A protein surface that mixes opposite charges with small nonpolar patches poses a matching problem: a binder must cover the patches while giving each charge it buries a partner to replace water. Here that surface belongs to a NIPSNAP protein from Alphaproteobacteria, and the binder is an antibody Fv. Every verdict on binding comes from a prediction, with structures and outcomes alike computed rather than measured.

Target: MSGYVYLAHLSIPRDMEDAFNALYDSGYVPNLLQVPGVRACRRFKLEWSDSEMPEYLAFYEVDSPDVPKSAAWKEASVRCGWAEKIRPHLTTRRHGLFRELSQAESEAASAIPPGT

Starting design: VH: EVQLVESGAEVKKPGASVKVSCKASGYTFTVSRIHWVRQAPGQRLEWMGWIVPVDGDTKYSQKFQDRVTITRDTSASTAYMELSSLRSEDTAIYYCARIDDGDDGDSFFSDDDDGGYWGQGTLVTVSS VL: QSALTQPASVSGSPGQSITISCTGTSSDSRILNYASWFQQHPGKAPKLMLYDVSKRPSGVSSRFSGSKSGNTASLTISGLQAEDEADYYCSSVIPDVGYVFGGGTKLTVL

The predicted pose of the binder on its target:
Amino acid sequence: MSGYVYLAHLSIPRDMEDAFNALYDSGYVPNLLQVPGVRACRRFKLEWSDSEMPEYLAFYEVDSPDVPKSAAWKEASVRCGWAEKIRPHLTTRRHGLFRELSQAESEAASAIPPGT
Amino acid sequence: EVQLVESGAEVKKPGASVKVSCKASGYTFTVSRIHWVRQAPGQRLEWMGWIVPVDGDTKYSQKFQDRVTITRDTSASTAYMELSSLRSEDTAIYYCARIDDGDDGDSFFSDDDDGGYWGQGTLVTVSS
Amino acid sequence: QSALTQPASVSGSPGQSITISCTGTSSDSRILNYASWFQQHPGKAPKLMLYDVSKRPSGVSSRFSGSKSGNTASLTISGLQAEDEADYYCSSVIPDVGYVFGGGTKLTVL
């Protein structure tokens, strides 16, 4: 099923990593998983890169581009105290919403019309 | 259009309490913190506390924590600030405000978000 | 004492640029990572001019810009105009304390 992914790319100082991961895993992610249209969330830590890249990635599977902008998402995100406890320490915050490209869309764009 | 409309001016005697209301409209009330900030005549802004309307969680300034109570009624989209044991030094304009970018727990925001709305201010005068 | 220190006053002439500083009293420079700035004219509620150090809300002139270096955030007003004469406050969320305003800076346009 074609869908959308919402990415949060974050960096935080080493002395805040334990608090960051604990709040993310115990509060922020569980709250967001209750939001209509959020299907899954997985978090990743950078193993290597060939250029500057934030160390932490949160990867959300969502039903539409509007899910991360919804009132339900915003309500869920404020419950755990992220803006007080973690956000002031973040050194990099980058977000993006991506649409999954289907194999059918790629193949249709390159298809040769019948009879040619 | 986002609006925060506060209750009218009040005159109180020392030792009384005051409760100021702040009705929000033009946005979903539960998506952001509501702050209470006061300003005595000719003085600087003084943060009193906030409430997270979705769950009612509060944070209070150390200066006011023994006398201030911030509450909300989500069905009325209204926040309240009650200050007890009033003194003449509590004479001030009391503001409610939505003063962050509207995302308190997520680092997701676009540059299109107009965070930063203040009530018109409520003058509370404490005199004997 | 406020955790954020601002100069009491600054002045400039029309057309000039001026900068207002906001310094955390702690050595932890992270206090100001998400600093905000407010403009207040006499008798009016404050108005948000900048958030997240340098981001402008919709409708705020590009003459207002922000930056941060270490534990000091700065508001710069370019092309100074008479209507910029106001009080300016920085603010931030401070871990475990809550929200804090600086002491305010009176800008005079001469």

The prefixes H: and L: mark the binder's heavy and light chains, and target residues carry none. Numbering runs sequentially along each chain.

At the start, heavy-chain valines and threonines lie against the helical residues A71, K74, E75, V78 and R79, while the light chain covers P88 and H89. Salt bridges join H:K59 to E84, H:D101 to R87, L:R30 to D15, and L:D52 to R87 and R93.

## Variant 1

With L:D52N and L:G98R, predicted affinity decreases. The first mutation removes the charge that pairs with R87 and R93, and the second replaces a glycine grazing E84 with a bulky cation. The variant cannot be placed reliably, so lost charge pairing is only a possible cause.

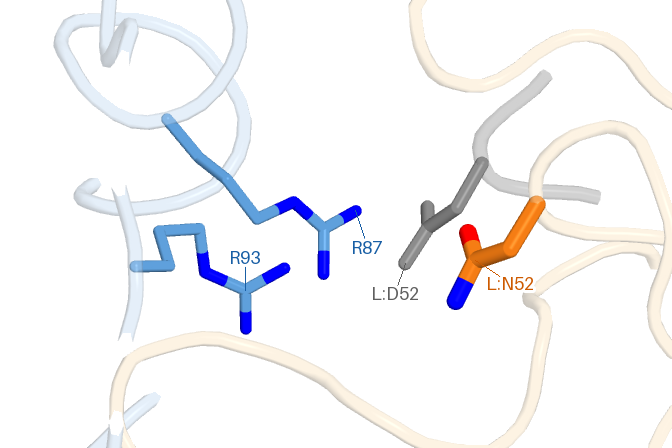
L:D52N beside R87 and R93, with the old side chain gray, the new one orange and target residues blue. The close-ups each come from a single predicted structure, whose polar contacts are dashed; the discussion ignores those that don't recur across predictions.

## Variant 2

H:G105S with L:V93G ranks lower than the starting design. L:V93 rests on E84 and P88, whereas glycine only brushes P88, and the bridge from H:K59 to E84 disappears. Since H:105 makes only glancing contacts either way, lost packing seems the likelier cause.

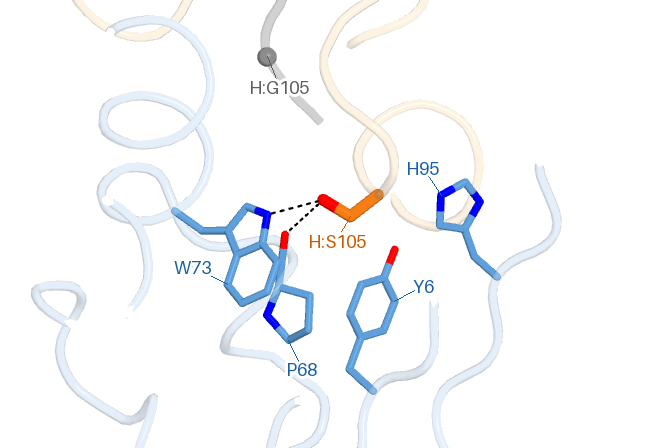
H:G105S near Y6, P68, W73 and H95, with the old binder overlaid on the new pose.

## Variant 3

H:F108Y and L:V93I bring a predicted gain and become part of the best design so far. Isoleucine keeps the packing on E84 and P88 with a larger nonpolar side chain, which may help. However, H:108 trades packing on H95 for a faint touch on L97, H:D106 loses its backbone hydrogen bond to Y28, and L:D52 loses its bridge to R87. The contacts do not clearly explain the gain.

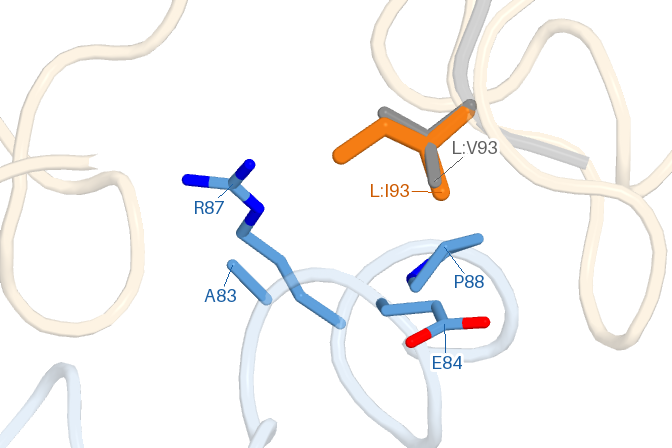
L:V93I among A83, E84, R87 and P88.

## Variant 4

Together, H:T28Q, H:D104E, L:R30Q and L:I93K are predicted to bind far worse. H:Q28 gains a hydrogen bond to E75, and H:E104 engages V78 and the A83 backbone. But L:Q30 gives up arginine's hold on P13 and H89, and L:K93 abandons E84 and P88. The light-chain losses appear to outweigh the new bonds.

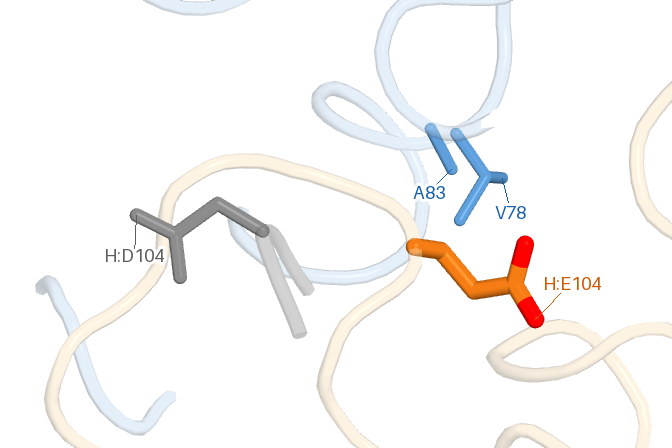
H:D104E near V78 and A83, with the old binder overlaid on the new pose.

## Variant 5

H:D100Y and L:P95S are predicted to stabilize the complex, and both are kept. Neither residue at H:100 touches the target steadily, and L:S95 retains H89 while releasing P88. Elsewhere in CDR-H3, H:D103 now meets V78 and bonds to the A83 backbone, and H:D106 replaces H:D101 as a partner of R87. The benefit may therefore come indirectly, through a rearranged loop.

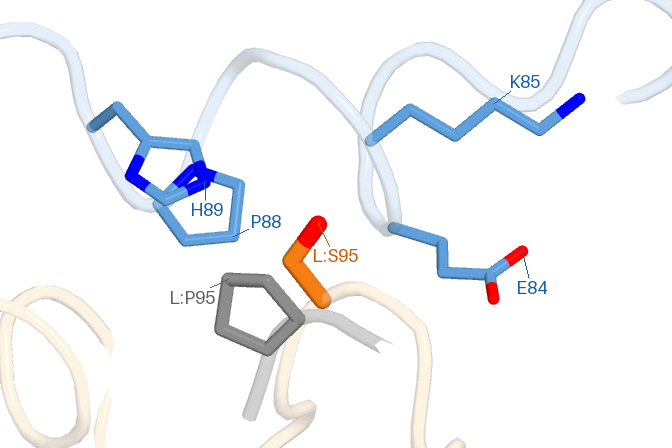
L:P95S with E84, K85, P88 and H89.

## Variant 6

H:G105S and H:S110E leave predicted affinity about unchanged, so variant 5 remains the best design so far. Where glycine skimmed Y6 and H95, serine hydrogen-bonds to W73 and the P68 backbone. H:110 makes no lasting contact either way. H:D104 also gains hydrogen bonds, but H:D103 lets go of V78 and A83, suggesting an even trade.

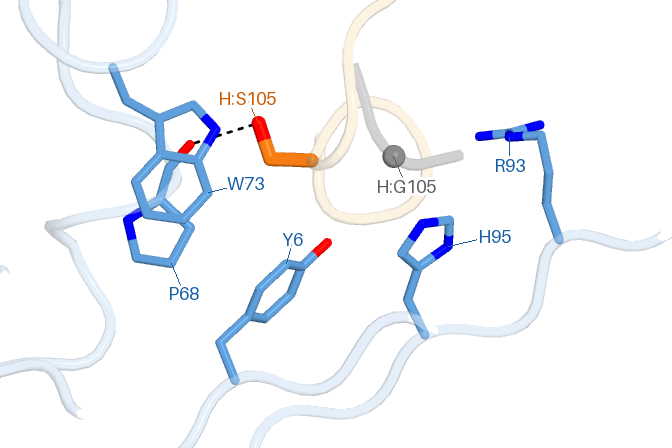
H:G105S amid Y6, P68, W73, R93 and H95.

## Variant 7

A large predicted loss follows H:G102S, H:D104S, L:Y34R and L:I93Y. Beforehand, H:G102 and L:Y34 hydrogen-bond to R87, L:I93 lies against A83 and E84, and H:D104 has no steady partner. No dependable pose emerges afterward. An arginine at L:34 could be repelled by R87 and R93, and tyrosine may be too bulky at L:93.

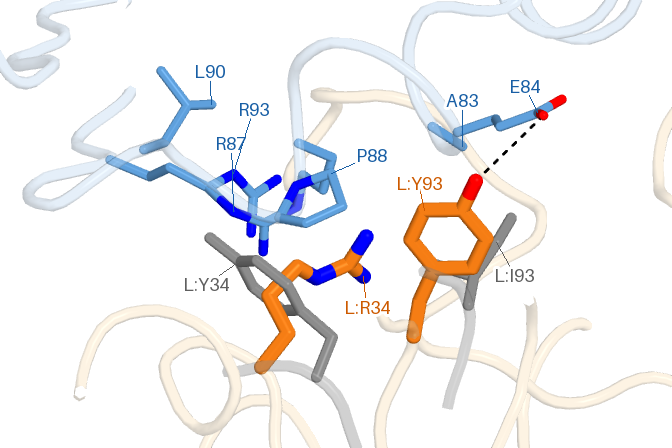
L:Y34R and L:I93Y with A83, E84, R87, P88, L90 and R93.

## Variant 8

The pair H:R33M and H:F109A ranks far lower. Methionine loses arginine's packing on V78, although H:A109 still reaches K69. The binder shifts, parting H:D103 from V78 and A83, and H:D106 from R87. Either original side chain may help position CDR-H3.

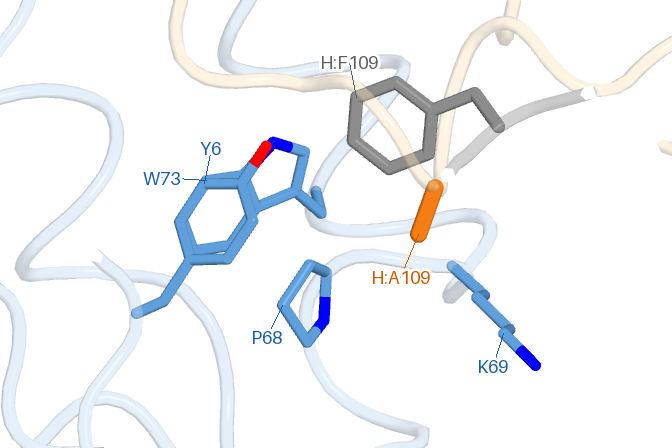
H:F109A near Y6, P68, K69 and W73.

## Variant 9

Predicted affinity decreases sharply with H:V52Y and H:D103Y. Both original residues lean on V78, and H:D103 also bonds to the A83 backbone. Two aromatic rings might crowd this spot, but the modelled pose is too uncertain to tell.

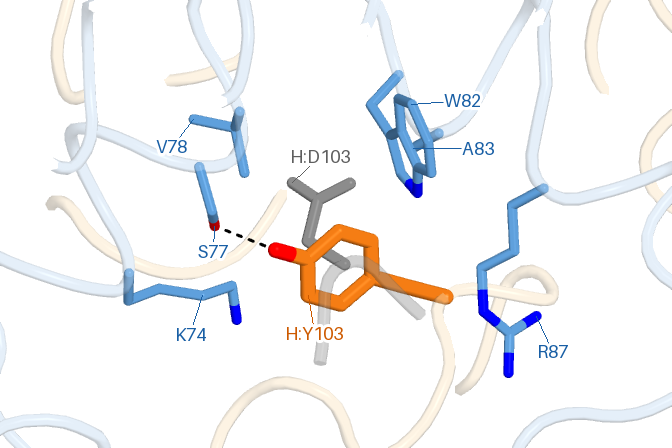
H:D103Y with K74, S77, V78, W82, A83 and R87.

## Variant 10

Combining H:G105S, H:Y108F, L:I93E and L:S95P is predicted to destabilize the complex greatly. H:F108 lacks the hydroxyl that bonded to the P65 backbone and moves to Y6, H95 and G96. L:E93 loosens its packing and puts an acid near E84, a plausible repulsion. H:R33 and H:D103 also leave V78. New hydrogen bonds from H:S105 and restored packing of L:P95 on P88 apparently cannot compensate.

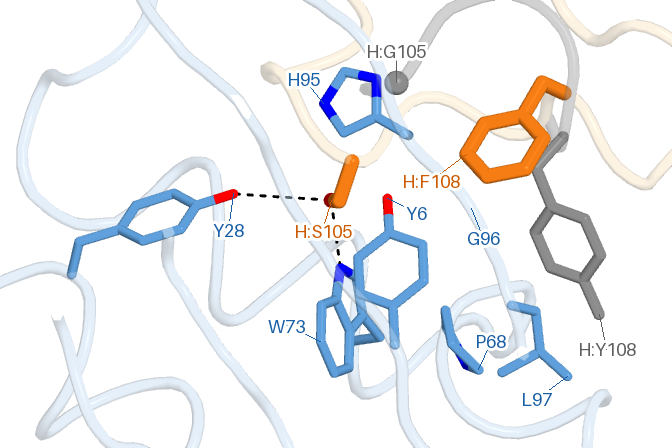
H:Y108F and H:G105S with Y6, Y28, P68, W73, H95, G96 and L97.

## Variant 11

The variant carrying H:V52N and H:G102R is predicted to bind much worse. H:102 keeps its backbone hydrogen bond to R87, but polar H:N52 hardly reaches V78. H:R33 turns from V78 to E84, which H:K59 releases. Uncovering the nonpolar V78 probably contributes to the loss.

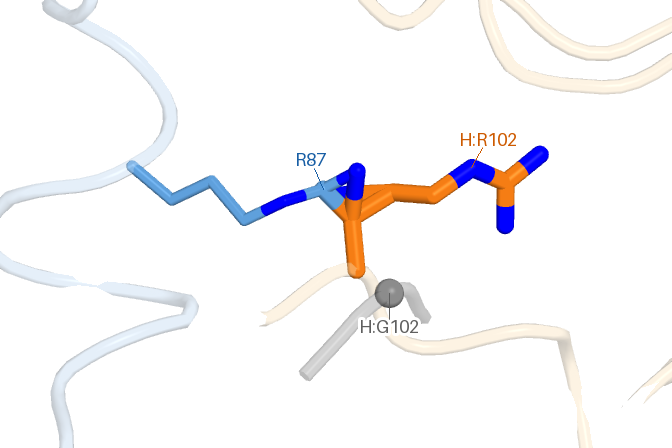
H:G102R beside R87.

## Variant 12

H:T30I and L:R30L produce a steep predicted loss. The threonine hydrogen-bonds to E75, while the arginine pairs with D15 and lies against P13 and H89. Hydrocarbon side chains can supply neither polar interaction, a likely cost, though there is no trustworthy pose to confirm it.

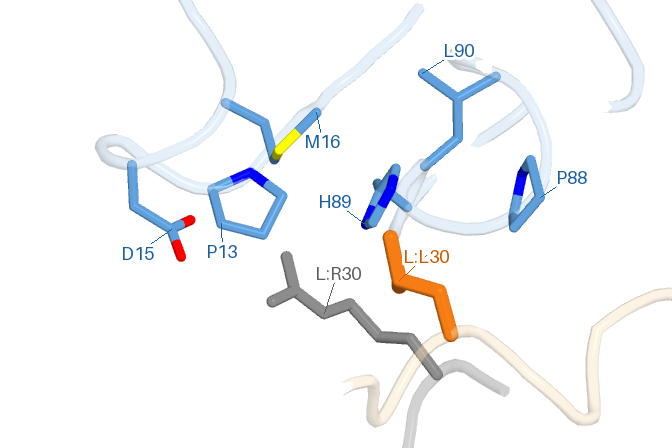
L:R30L near P13, D15, M16, P88, H89 and L90, with the variant overlaid on the earlier pose.

## Variant 13

With H:D104K and L:D52E, the design ranks lower. H:104 has no stable contact before or after. L:D52 bridges to R87 in the best design so far, whereas the longer glutamate merely grazes R93, suggesting that reach matters as well as charge. CDR-H3 gains backbone hydrogen bonds, but H:R33 again loses V78.

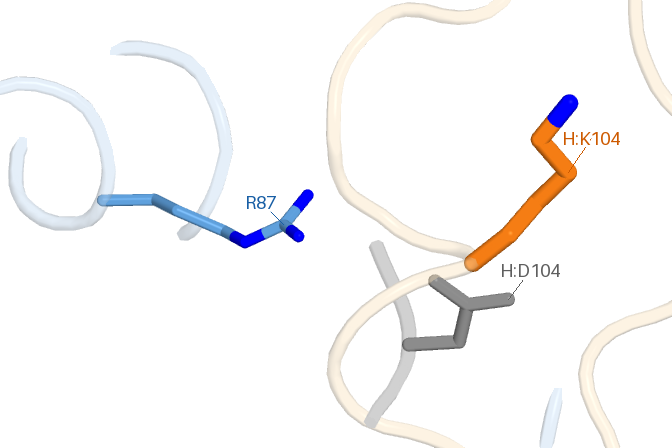
H:D104K shown with R87.

## Variant 14

Predicted affinity increases with H:R33Y, H:G105S, H:S110E and L:A35P, and all four are carried forward. Tyrosine takes over the packing on V78, while the other three positions lack steady target contacts before and after. L:S95 gains a hydrogen bond to the E84 backbone, although H:D103 leaves V78 and A83, and L:I93 leaves E84. Because H:G105S with H:S110E was neutral in variant 6, H:R33Y or L:A35P is the likelier contributor. A neutral ring may suit V78, and proline may stiffen CDR-L1.

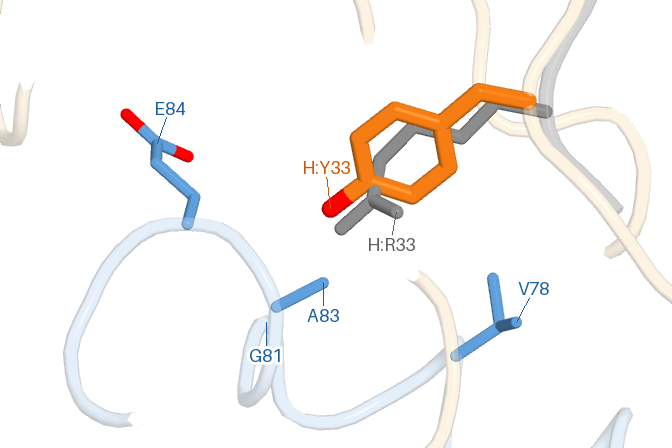
H:R33Y with V78, G81, A83 and E84.

## Variant 15

H:Y33K and L:D52N rank far lower than variant 14. Lysine leaves V78 to pair with E84, but H:K59 loses that same partner, so one salt bridge simply replaces another. Neutral L:N52 no longer holds R87 or R93. Both changes could plausibly contribute to the loss.

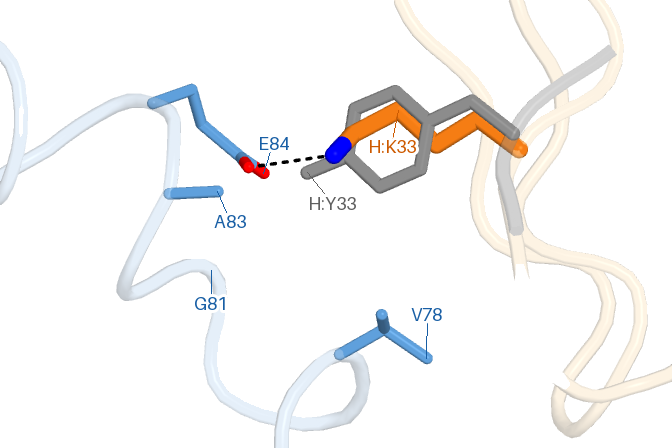
H:Y33K with V78, G81, A83 and E84.

## The resulting design

Variant 14 is the best overall and ranks far higher than the start. It carries H:R33Y, H:D100Y, H:G105S, H:F108Y, H:S110E, L:A35P, L:V93I and L:P95S.

Final design: VH: EVQLVESGAEVKKPGASVKVSCKASGYTFTVSYIHWVRQAPGQRLEWMGWIVPVDGDTKYSQKFQDRVTITRDTSASTAYMELSSLRSEDTAIYYCARIYDGDDSDSYFEDDDDGGYWGQGTLVTVSS VL: QSALTQPASVSGSPGQSITISCTGTSSDSRILNYPSWFQQHPGKAPKLMLYDVSKRPSGVSSRFSGSKSGNTASLTISGLQAEDEADYYCSSIISDVGYVFGGGTKLTVL

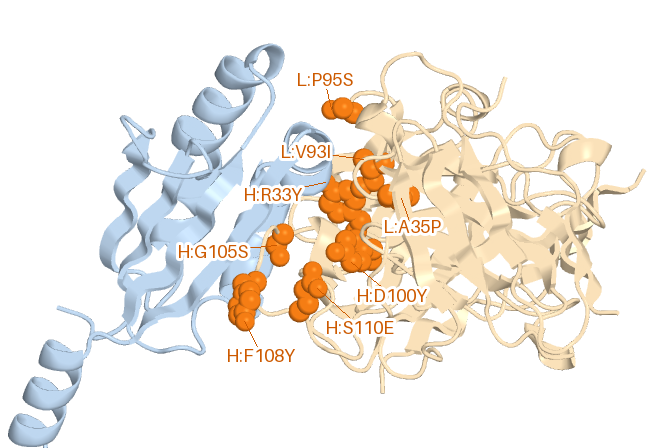
The final complex, with the target pale blue, the binder pale orange and side chains changed from the start as orange spheres.

## What this target wants

Mutations always came in groups, so preferences at single positions are inferences. The predictions favor acids facing R87 and R93. In the confidently modelled final interface, L:D52 and H:D106 bridge to both, H:D103 and H:Y100 also engage R87, and the ring of L:Y34 lies against the two arginines. They also favor nonpolar cover for V78, from H:V52 and H:Y33, and for P88, from the branched L:I93. Around this core, the hydroxyl of H:T30 meets E75, while the cations H:K59 and L:R30 pair with E84 and D15.

The predictions argue against neutralizing or lengthening L:D52, replacing L:R30, uncovering V78, or putting glycine, a charge or an aromatic ring at L:93. Extra hydrogen bonds from the changeable CDR-H3 loop do not appear to make up for such losses.